The target is gamma-glutamyl-gamma-aminobutyrate hydrolase from an Acidobacteriota bacterium.

Target sequence: MKRPLIALPMRFSTETDNFYLRRHYAEALYQAGATPIYVPLIPESIYIEDLISRCDGVVLTGSHSDVDPARYGREPHPQLGPVIWARDEVDMLLLKAAEERQLPVLATCFGMQSLTVYRGGTLLQDIPSQVQSPIKHQQGAPSEPPSHSIRIKPDSILAQLAGGIRAQVNSHHHQAVDSVGQGLEPMAWAPDGVIEAVVNTKSEQLIMAVQWHPELSFDSDPFSRDLFAWFVARVEQRRS

Starting nanobody, numbered sequentially along the chain: EVQLVESGGGLVQAGGSLRLSCVASGITIKNRVMAWYRQPPGNERDWVATIAGGRTQYADSVKGRFTVSRDNAKNTLYLQMNSLEPEDTATYYCWDFEYNIWGQGTLVTVSS

The two are predicted to dock like this:
Amino acid sequence: MKRPLIALPMRFSTETDNFYLRRHYAEALYQAGATPIYVPLIPESIYIEDLISRCDGVVLTGSHSDVDPARYGREPHPQLGPVIWARDEVDMLLLKAAEERQLPVLATCFGMQSLTVYRGGTLLQDIPSQVQSPIKHQQGAPSEPPSHSIRIKPDSILAQLAGGIRAQVNSHHHQAVDSVGQGLEPMAWAPDGVIEAVVNTKSEQLIMAVQWHPELSFDSDPFSRDLFAWFVARVEQRRS
Amino acid sequence: EVQLVESGGGLVQAGGSLRLSCVASGITIKNRVMAWYRQPPGNERDWVATIAGGRTQYADSVKGRFTVSRDNAKNTLYLQMNSLEPEDTATYYCWDFEYNIWGQGTLVTVSS
């Protein structure tokens, strides 16, 4: 049986004029038993629908950019980072196409934030200025090791993968979910109340989103490996 | 032993308001992750609202109409429900994350 084909949106560098993605997502998905395929940021519904019609699942990757606050009805906060319109649009089109086909989705970091906005939720644009008594969510170097704890809803799939209701995760984001949007339920929290995971409850479509970067710690962290393995197994189960 | 006891349910006309209470014993609710869920007749239990780390989150269907809060002095979690609709008819349950425990529920019936 051929390995499941899983689509991953790329990043865009205004400095080099390149679409790109670091090796970690592709390596993690390959080791979990999938065929990863990079999606260039062509924001055309015809292109995205054609591509997704051939795929078995989607992983919404991280990005250095921030979701355009206009997409959730807010004025830009002074600490808003760069906005890459093509990435925002491609994420919306990927989510729409995946929803129409009921494809499994795993979202990480920026991908969790774009999922939230797709579902009509909102974002805190800057954790240090908008969260009361925040912890550090932008850990810096080294990027792989965990930097803060999370609490995970008991009896959830995420708690089973973590081996308990507490875990340590890496953190490379300055924005966070504010309002979760339609059909999403929070599953994990940082000590400052920042939402660290959501799942879909709107339909039978499998969607799990996490605010950290499990791809960065794939080599060293069983929780990260189990998350990718679980996702690929669910993609396999759906197509069989 | 740890217990959560919901109260404040009842029959209310569409457009009305109710305030549900969840009194905790055996735990101190301050700073805990706690939530409200509801179970409409013949359906599964749906998430309504969560309070965690001083932050509140709401299901889209209740956002703007419901408010979760807690009174640490009374060791009580509240759900203020405004602009009630017949679709809000359900048994409402209080939930505590740490102990993964539920109350027995309080029935809310919204008549048209």
């Amino acid at each position: 049986m051929k390995r499941p084909l899983i689509a991953l949106p790329m990043r865009f560098s205004t400095e080099t004029d390149n679409f790109y993605l670091r090796r970690h997502y592709a390596e993690a998905l390959y080791q979990a038993g999938a065929t990863p395929i990079y999606v260039p940021l062509i924001p055309e519904s015809i292109y995205i629908e054609d591509l997704i019609s051939r795929c078995d699942g989607v992983v919404l990757t991280g990005s250095h950019s921030d979701v355009d606050p206009a997409r959730y009805g807010r004025e830009p906060h002074p600490q808003l980072g760069p906005v890459i319109w093509a990435r925002d649009e491609v994420d919306m089109l990927l989510l729409k196409a995946a929803e129409e086909r009921q494809l499994p989705v795993l979202a990480t970091c920026f991908g969790m934030q774009s999922l939230t906005v797709y579902r009509g939720g909102t974002l805190l644009q800057d954790i240090p200025s908008q969260v009361q008594s925040p912890i550090k969510h932008q850990q810096g170097a080294p990027s792989e090791p965990p930097s803060h704890s999370i609490r995970i809803k008991p009896d959830s799939i995420l708690a089973q993968l973590a081996g308990g209701i507490r875990a340590q995760v890496n953190s490379h984001h300055h924005q966070a979910v504010d309002s979760v949007g339609q059909g999403l339920e929070p599953m994990a929290w940082a000590p400052d109340g920042v939402i660290e995971a959501v799942v879909n409850t709107k339909s039978e479509q499998l969607i799990m989103a996490v605010q950290w970067h499990p791809e960065l710690s794939f080599d060293s962290d069983p929780f990260s490996r189990d998350l990718f393995a679980w996702f690929v197994a669910r993609v396999e189960q759906r197509r069989s | 032993e740890v217990q959560l006891v919901e109260s404040g349910g009842g029959l209310v006309q569409a457009g009305g308001s109710l305030r549900l209470s969840c009194v905790a014993s055996g735990i101190t609710i301050k700073n805990r992750v706690m939530a409200w869920y509801r179970q409409p007749p013949g359906n599964e239990r749906d998430w309504v609202a969560t309070i965690a780390g001083g932050r509140t989150q709401y299901a889209d269907s209740v956002k703007g109409r419901f408010t979760v809060s807690r009174d640490n002095a009374k060791n009580t979690l509240y759900l203020q429900m405004n602009s009630l609709e017949p679709e809000d008819t359900a048994t409402y349950y209080c939930w505590d994350f740490e102990y993964n425990i539920w109350g027995q529920g309080t029935l809310v019936t919204v008549s048209s």

All structures and outcomes described here are computational predictions for the binding interface, not measurements.

## Trial 1: Positions 33 and 55

The first trial makes the nanobody edits Val33Tyr/Arg55Ile. Val33, in CDR1, rests on target Trp189, while Arg55, in CDR2, meets target Leu124 and Gly193 and forms a salt bridge with Asp178. Predicted affinity is essentially unchanged, and the starting design remains the parent sequence. Tyr33 adds hydrogen bonds to target Arg151 and the backbone of Ala190 and Pro191, while Ile55 gives up the salt bridge and lies against Val131, Gly193 and Val194. Gains and losses may cancel.

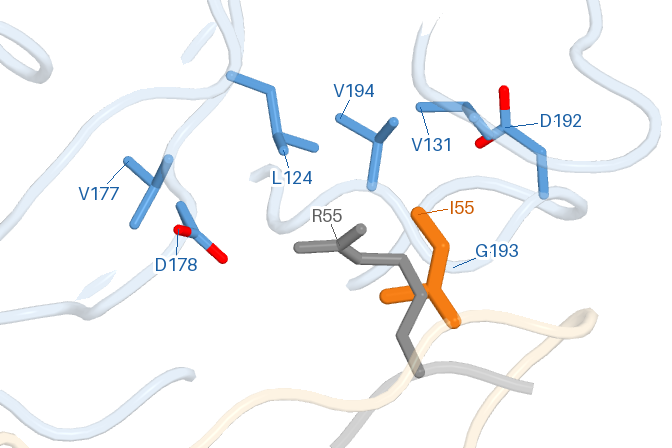
Arg55Ile near target Leu124, Val131 and Asp178, with the old side chain gray, the new one orange and target residues blue. These views use one predicted model apiece and draw its polar contacts as dashes; only those that persist from model to model count as bonds in the text.

## Trial 2: Positions 55 and 98

Arg55Asp/Glu98Gly replaces two charged residues: Arg55 pairs with target Asp178, and Glu98, in CDR3, with target Arg166. The combination is predicted to impair binding severely. No reliable binding geometry emerges, but removing both salt bridges and placing an acid near Asp178 are plausible causes.

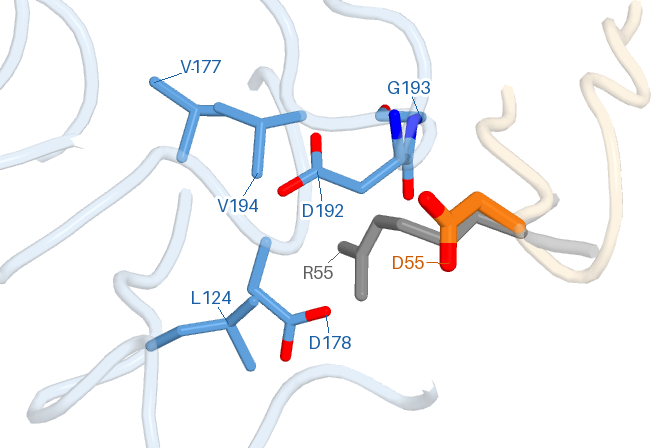
Arg55Asp, laid onto the parent's pose, near target Leu124 and Asp178.

## Trial 3: Positions 31 and 53

Asn31Asp/Gly53Ala alters two marginal contacts, Asn31 (CDR1) near target Arg151 and Gly53 (CDR2) near target Asp192 and Gly193. Predicted affinity rises, and the variant becomes the parent sequence. Asp31 has no stable partner, and Ala53 only brushes the target's Pro191 to Gly193 loop. Binder Arg55 and Gln57 gain hydrogen bonds to the target backbone around Asp178, although Trp47 leaves target Val180. Alanine may stiffen CDR2, but this trial cannot separate the edits.

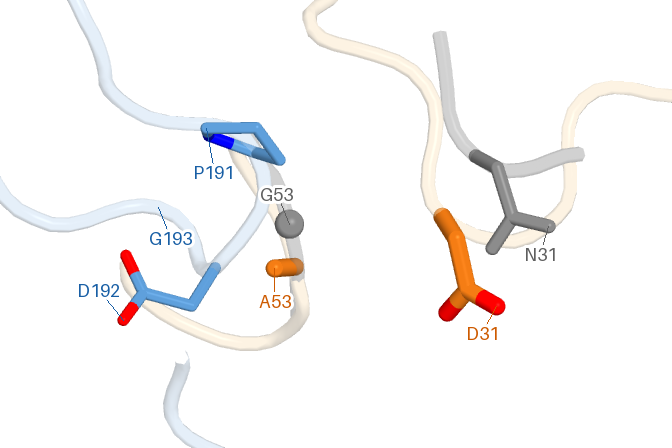
Asn31Asp/Gly53Ala with target Pro191, Asp192 and Gly193.

## Trial 4: Positions 95 and 98

Trp95Tyr/Glu98Thr changes CDR3, where Trp95 lies on target Pro154 and Glu98 now pairs with target Arg151 and Arg166. The predicted effect is strongly negative. Tyr95 still meets the proline, but Thr98 scarcely reaches the arginines. Lost charge pairing is a likely cause, though the smaller ring may contribute.

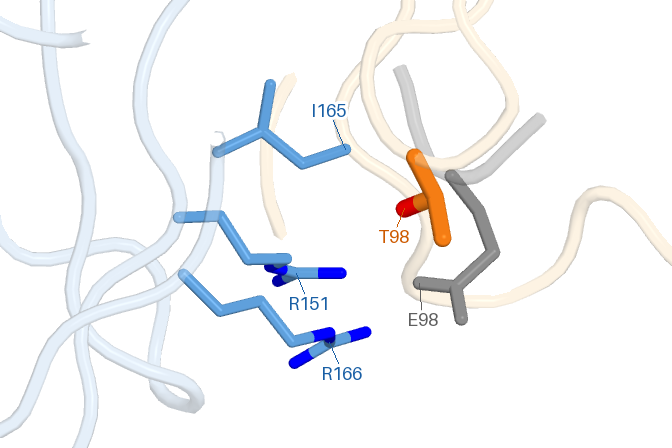
Glu98Thr beside target Arg151, Ile165 and Arg166.

## Trial 5: Position 57

Gln57Tyr replaces a CDR2 glutamine that hydrogen bonds to the backbone of target Asp178 and Val180 and touches Val180, Pro186 and Ile195. The variant far outperforms the parent sequence in silico and is carried forward. Tyr57 lies against target Gly193 and Ile195 and hydrogen bonds to the Gly193 backbone. A ring that covers nonpolar surface while positioning a hydroxyl apparently outweighs the backbone hydrogen bonds lost here and at binder Arg55 and Asp60.

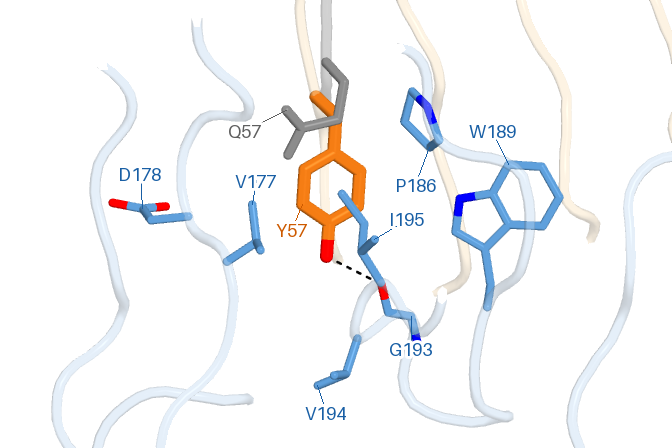
Gln57Tyr among target Asp178, Gly193 and Ile195.

## Trial 6: Positions 53 and 57

Ala53Gly/Tyr57Leu exchanges the alanine now touching target Asp192 and the tyrosine on target Gly193 and Ile195. Predicted affinity falls sharply, and the complex cannot be modelled with confidence. Leucine lacks the ring and hydroxyl, and glycine may loosen the loop, so either could be responsible.

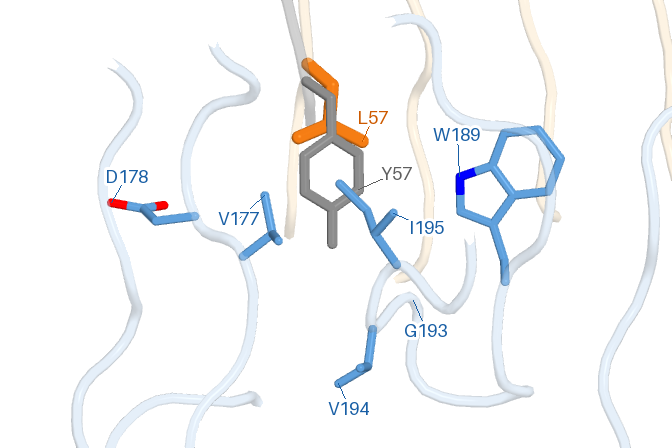
Tyr57Leu with target Trp189, Gly193 and Ile195.

## Trial 7: Position 52

Ala52Gly removes a CDR2 methyl group that sits against target Trp189. The edit is predicted to be very harmful. With no dependable pose, the reason is uncertain, but the methyl may both fill space beside the indole ring and restrain the loop.

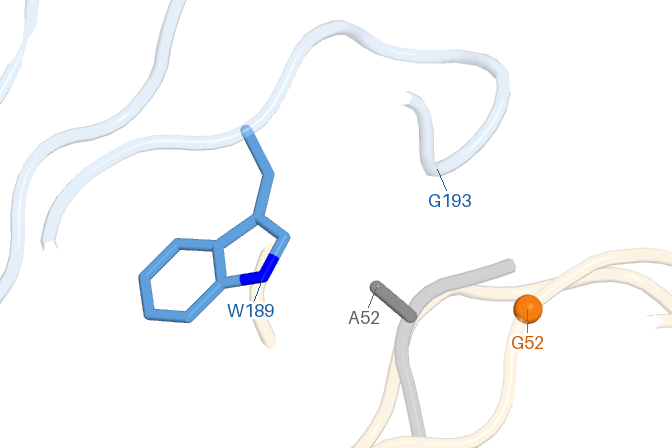
Ala52Gly beside target Trp189 and Gly193.

## Trial 8: Positions 58 and 100

Tyr58Trp/Asn100Tyr enlarges two residues. Tyr58 (CDR2) grazes target Val180, while Asn100 (CDR3) touches target Pro154 and hydrogen bonds to Asp155. In silico, the variant underperforms by a wide margin. Trp58 finds no lasting contact, and Tyr100 meets the same partners without the hydrogen bond. Binder Phe97 also shifts from target Arg151, Ile152 and Ile165 to Trp189, suggesting that added bulk disturbs CDR3.

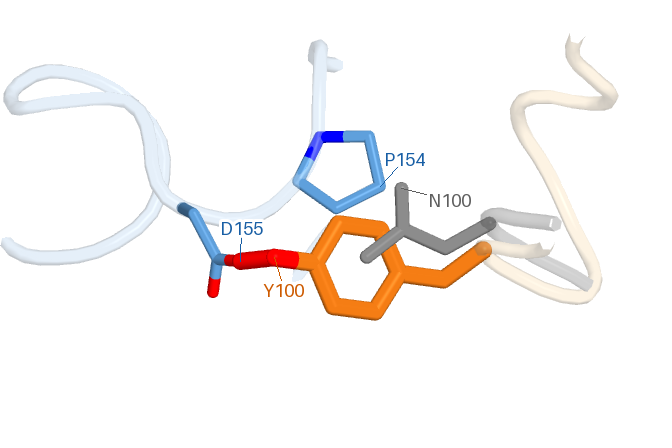
Asn100Tyr beside target Pro154 and Asp155.

## Trial 9: Position 31

Asp31Asn restores the original residue where aspartate lightly touches target Arg151. The edit is predicted to be harmless but brings no gain, so Asp31 stays. Asn31 makes no persistent contact. This indifference suggests that Gly53Ala supplies the benefit in trial 3.

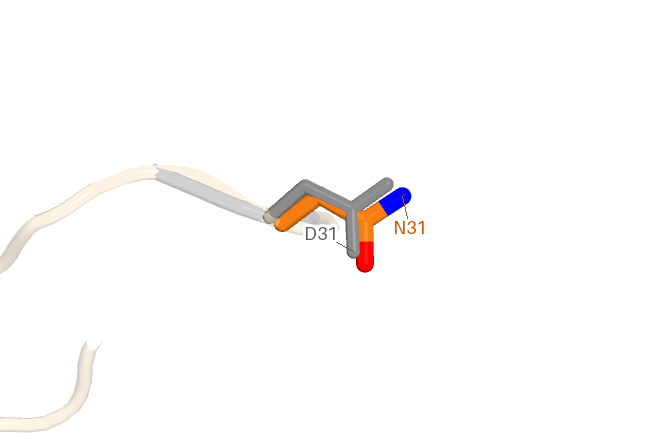
Asp31Asn, with no target residue close enough to draw.

## Trial 10: Positions 31 and 55

Asp31Trp/Arg55Val puts hydrophobic residues in place of the peripheral aspartate and the arginine paired with target Asp178. A large fall in predicted affinity follows. Trp31 does not settle on the target, and Val55 merely skims target Asp192 and Gly193. The arginine's contacts probably go uncompensated here, unlike in trial 1, although Trp31 may share the blame.

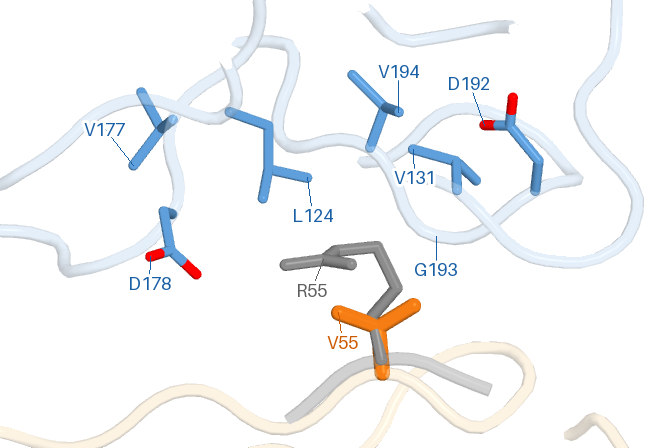
Arg55Val near target Leu124, Asp178 and Gly193.

## Trial 11: Positions 57 and 97

Tyr57Asp/Phe97Leu changes two aromatic residues: Tyr57 on target Gly193 and Ile195, and Phe97 (CDR3) on target Arg151 through Pro154 and Ile165. The pair is predicted to impair binding greatly. Leu97 touches target Pro154 and Trp189, Asp57 makes only glancing contacts, and binder Arg55 loses its salt bridge. An acid so near target Asp178 may be repelled.

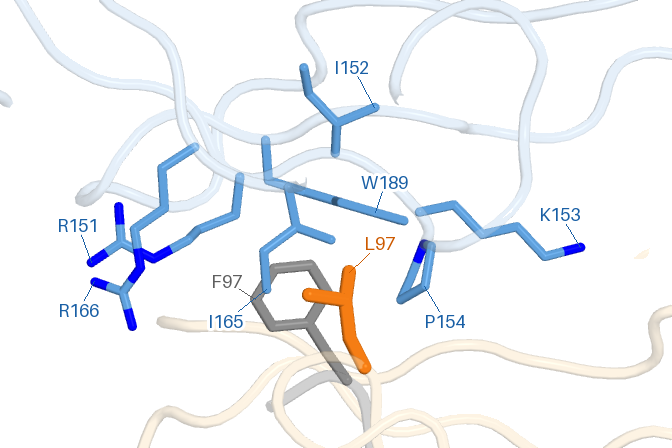
Phe97Leu among target Arg151, Pro154 and Trp189.

## Trial 12: Positions 57 and 97

Tyr57Leu/Phe97Tyr replaces the same two rings, which meet target Ile195 and Ile165 respectively. The predicted effect is strongly negative, and no trustworthy pose results. Leu57 is shared with trial 6, which casts suspicion on it without clearing Tyr97.

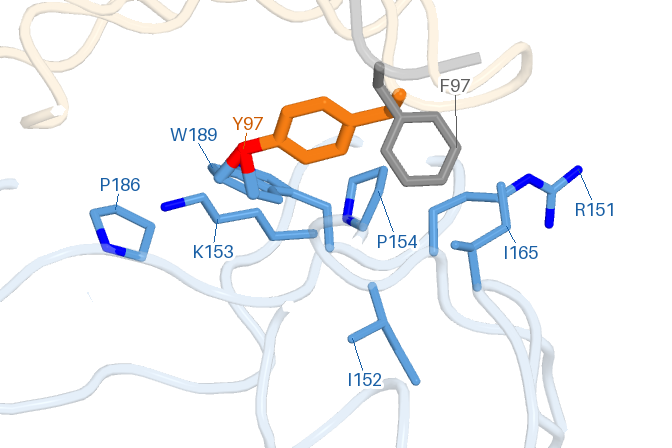
Phe97Tyr among target Ile152, Pro154 and Ile165.

## Trial 13: Position 57

Tyr57Trp substitutes a larger aromatic for the tyrosine bonded to the target's Gly193 backbone. Predicted affinity falls steeply, and the nanobody's placement becomes uncertain. Aromatic character alone seems insufficient: the site probably selects for tyrosine's size, its hydroxyl or both.

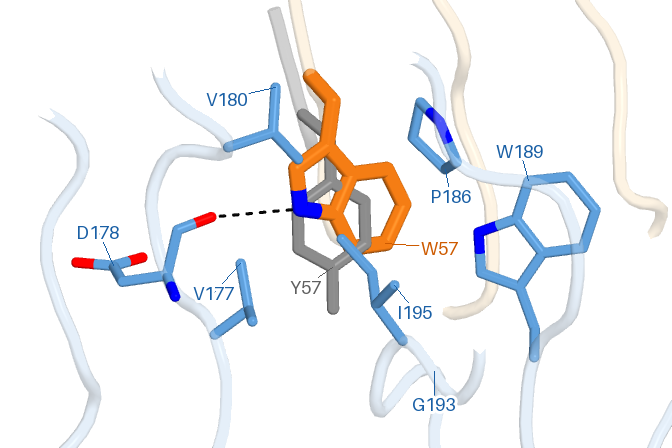
Tyr57Trp among target Val180, Gly193 and Ile195.

## Trial 14: Positions 31 and 53

Asp31Leu/Ala53Leu introduces leucines where Asp31 brushes target Arg151 and Ala53 touches target Asp192. Together they are predicted to be very harmful. Leu31 remains marginal, while Leu53 reaches target Pro191 as well as Asp192. These contacts do not explain the loss, though position 53 may tolerate little bulk.

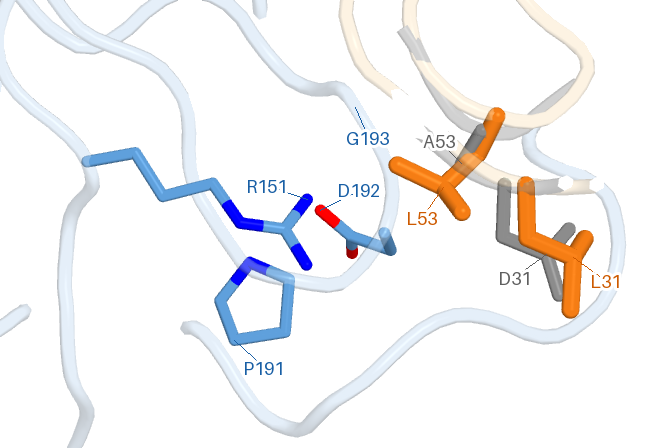
Asp31Leu/Ala53Leu with target Arg151, Pro191 and Asp192.

## Trial 15: Position 97

Phe97Leu, now alone, replaces the ring lying on target Arg151 through Pro154 and Ile165. The edit is predicted to improve binding and joins the parent sequence. Leu97 rests against target Arg151 and Trp189, and binder Glu98 gains a salt bridge to Arg151, perhaps because the smaller side chain lets those charges meet. The loss in trial 11 therefore points to Tyr57Asp.

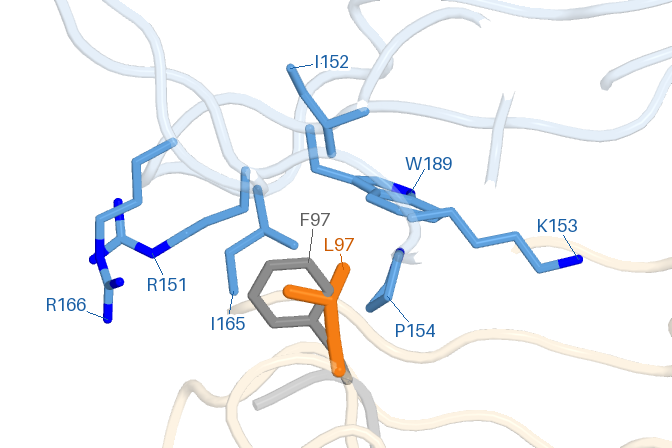
Phe97Leu with target Arg151, Arg166 and Trp189.

## Trial 16: Position 33

Val33Thr swaps a methyl for a hydroxyl on a side chain touching target Trp189. The predicted effect is neutral, and valine is retained. Thr33 keeps the contact, probably because it has nearly the same branched shape.

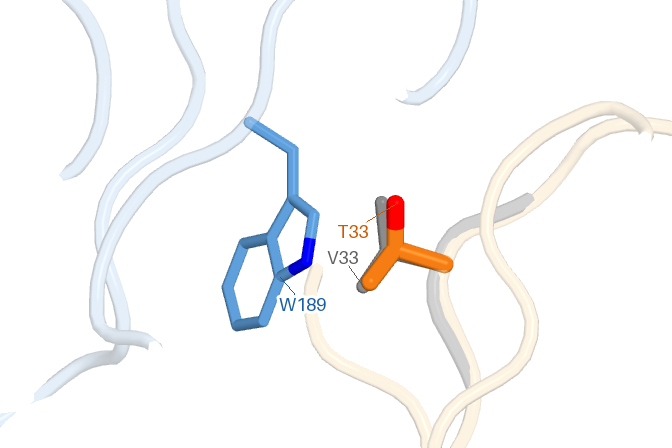
Val33Thr beside target Trp189.

## Trial 17: Position 97

Leu97Asp places an acid where leucine meets target Arg151 and Trp189. The variant underperforms in silico and is not kept. Asp97 forms a salt bridge with Arg151 but leaves Trp189, suggesting that this ion pair does not repay the lost nonpolar packing.

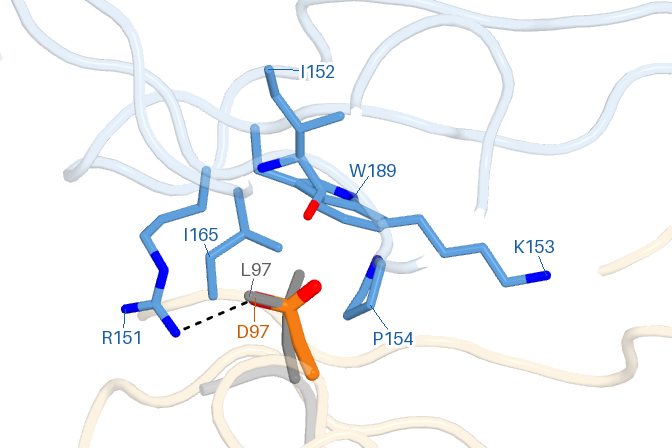
Leu97Asp near target Arg151 and Trp189.

## The final design and the target's preferences

The best design overall comes from trial 15 and carries Asn31Asp/Gly53Ala/Gln57Tyr/Phe97Leu. It far outperforms the starting nanobody in silico, with a confidently predicted interface.

Final sequence: EVQLVESGGGLVQAGGSLRLSCVASGITIKDRVMAWYRQPPGNERDWVATIAAGRTYYADSVKGRFTVSRDNAKNTLYLQMNSLEPEDTATYYCWDLEYNIWGQGTLVTVSS

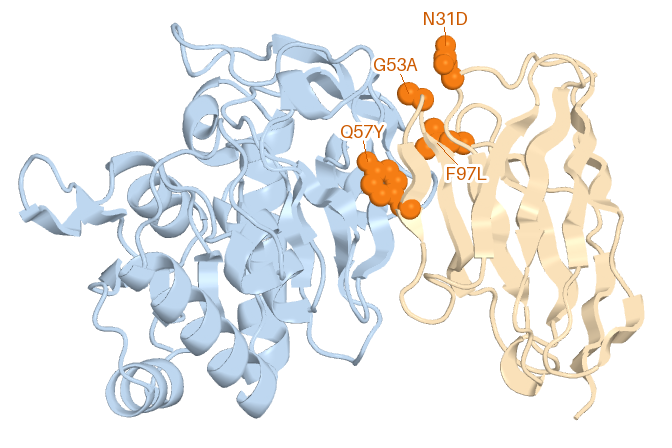
The final complex, with the target pale blue, the binder pale orange and side chains that differ from the start as orange spheres.

The predictions favor a binder that surrounds target Trp189 with small or medium side chains: Val33, Thr50, Ala52 and Leu97. Threonine serves equally at 33, while leucine is preferred to phenylalanine or aspartate at 97. Next to this patch, position 57 calls for tyrosine, which covers target Val180 and Ile195 and hydrogen bonds to the Gly193 backbone. Alanine appears to suit position 53, whereas position 31 seems to contribute little.

Around this center, the favored design matches charges, pairing binder Arg55 with target Asp178 and binder Glu98 with target Arg151 and Arg166. Binder Trp95 and Asn100 hold the target's Lys153 to Asp155 loop. These four positions are edited only in pairs of edits, so their individual worth is inferred. Framework residues Tyr37, Trp47 and Asp60 also touch the target but remain untested.

The predictions argue against glycine at 52 and tryptophan or aspartate at 57. Less directly, they disfavor leucine at 53 or 57, added bulk at 58 and 100 together, and giving up a salt bridge without new contacts to replace it.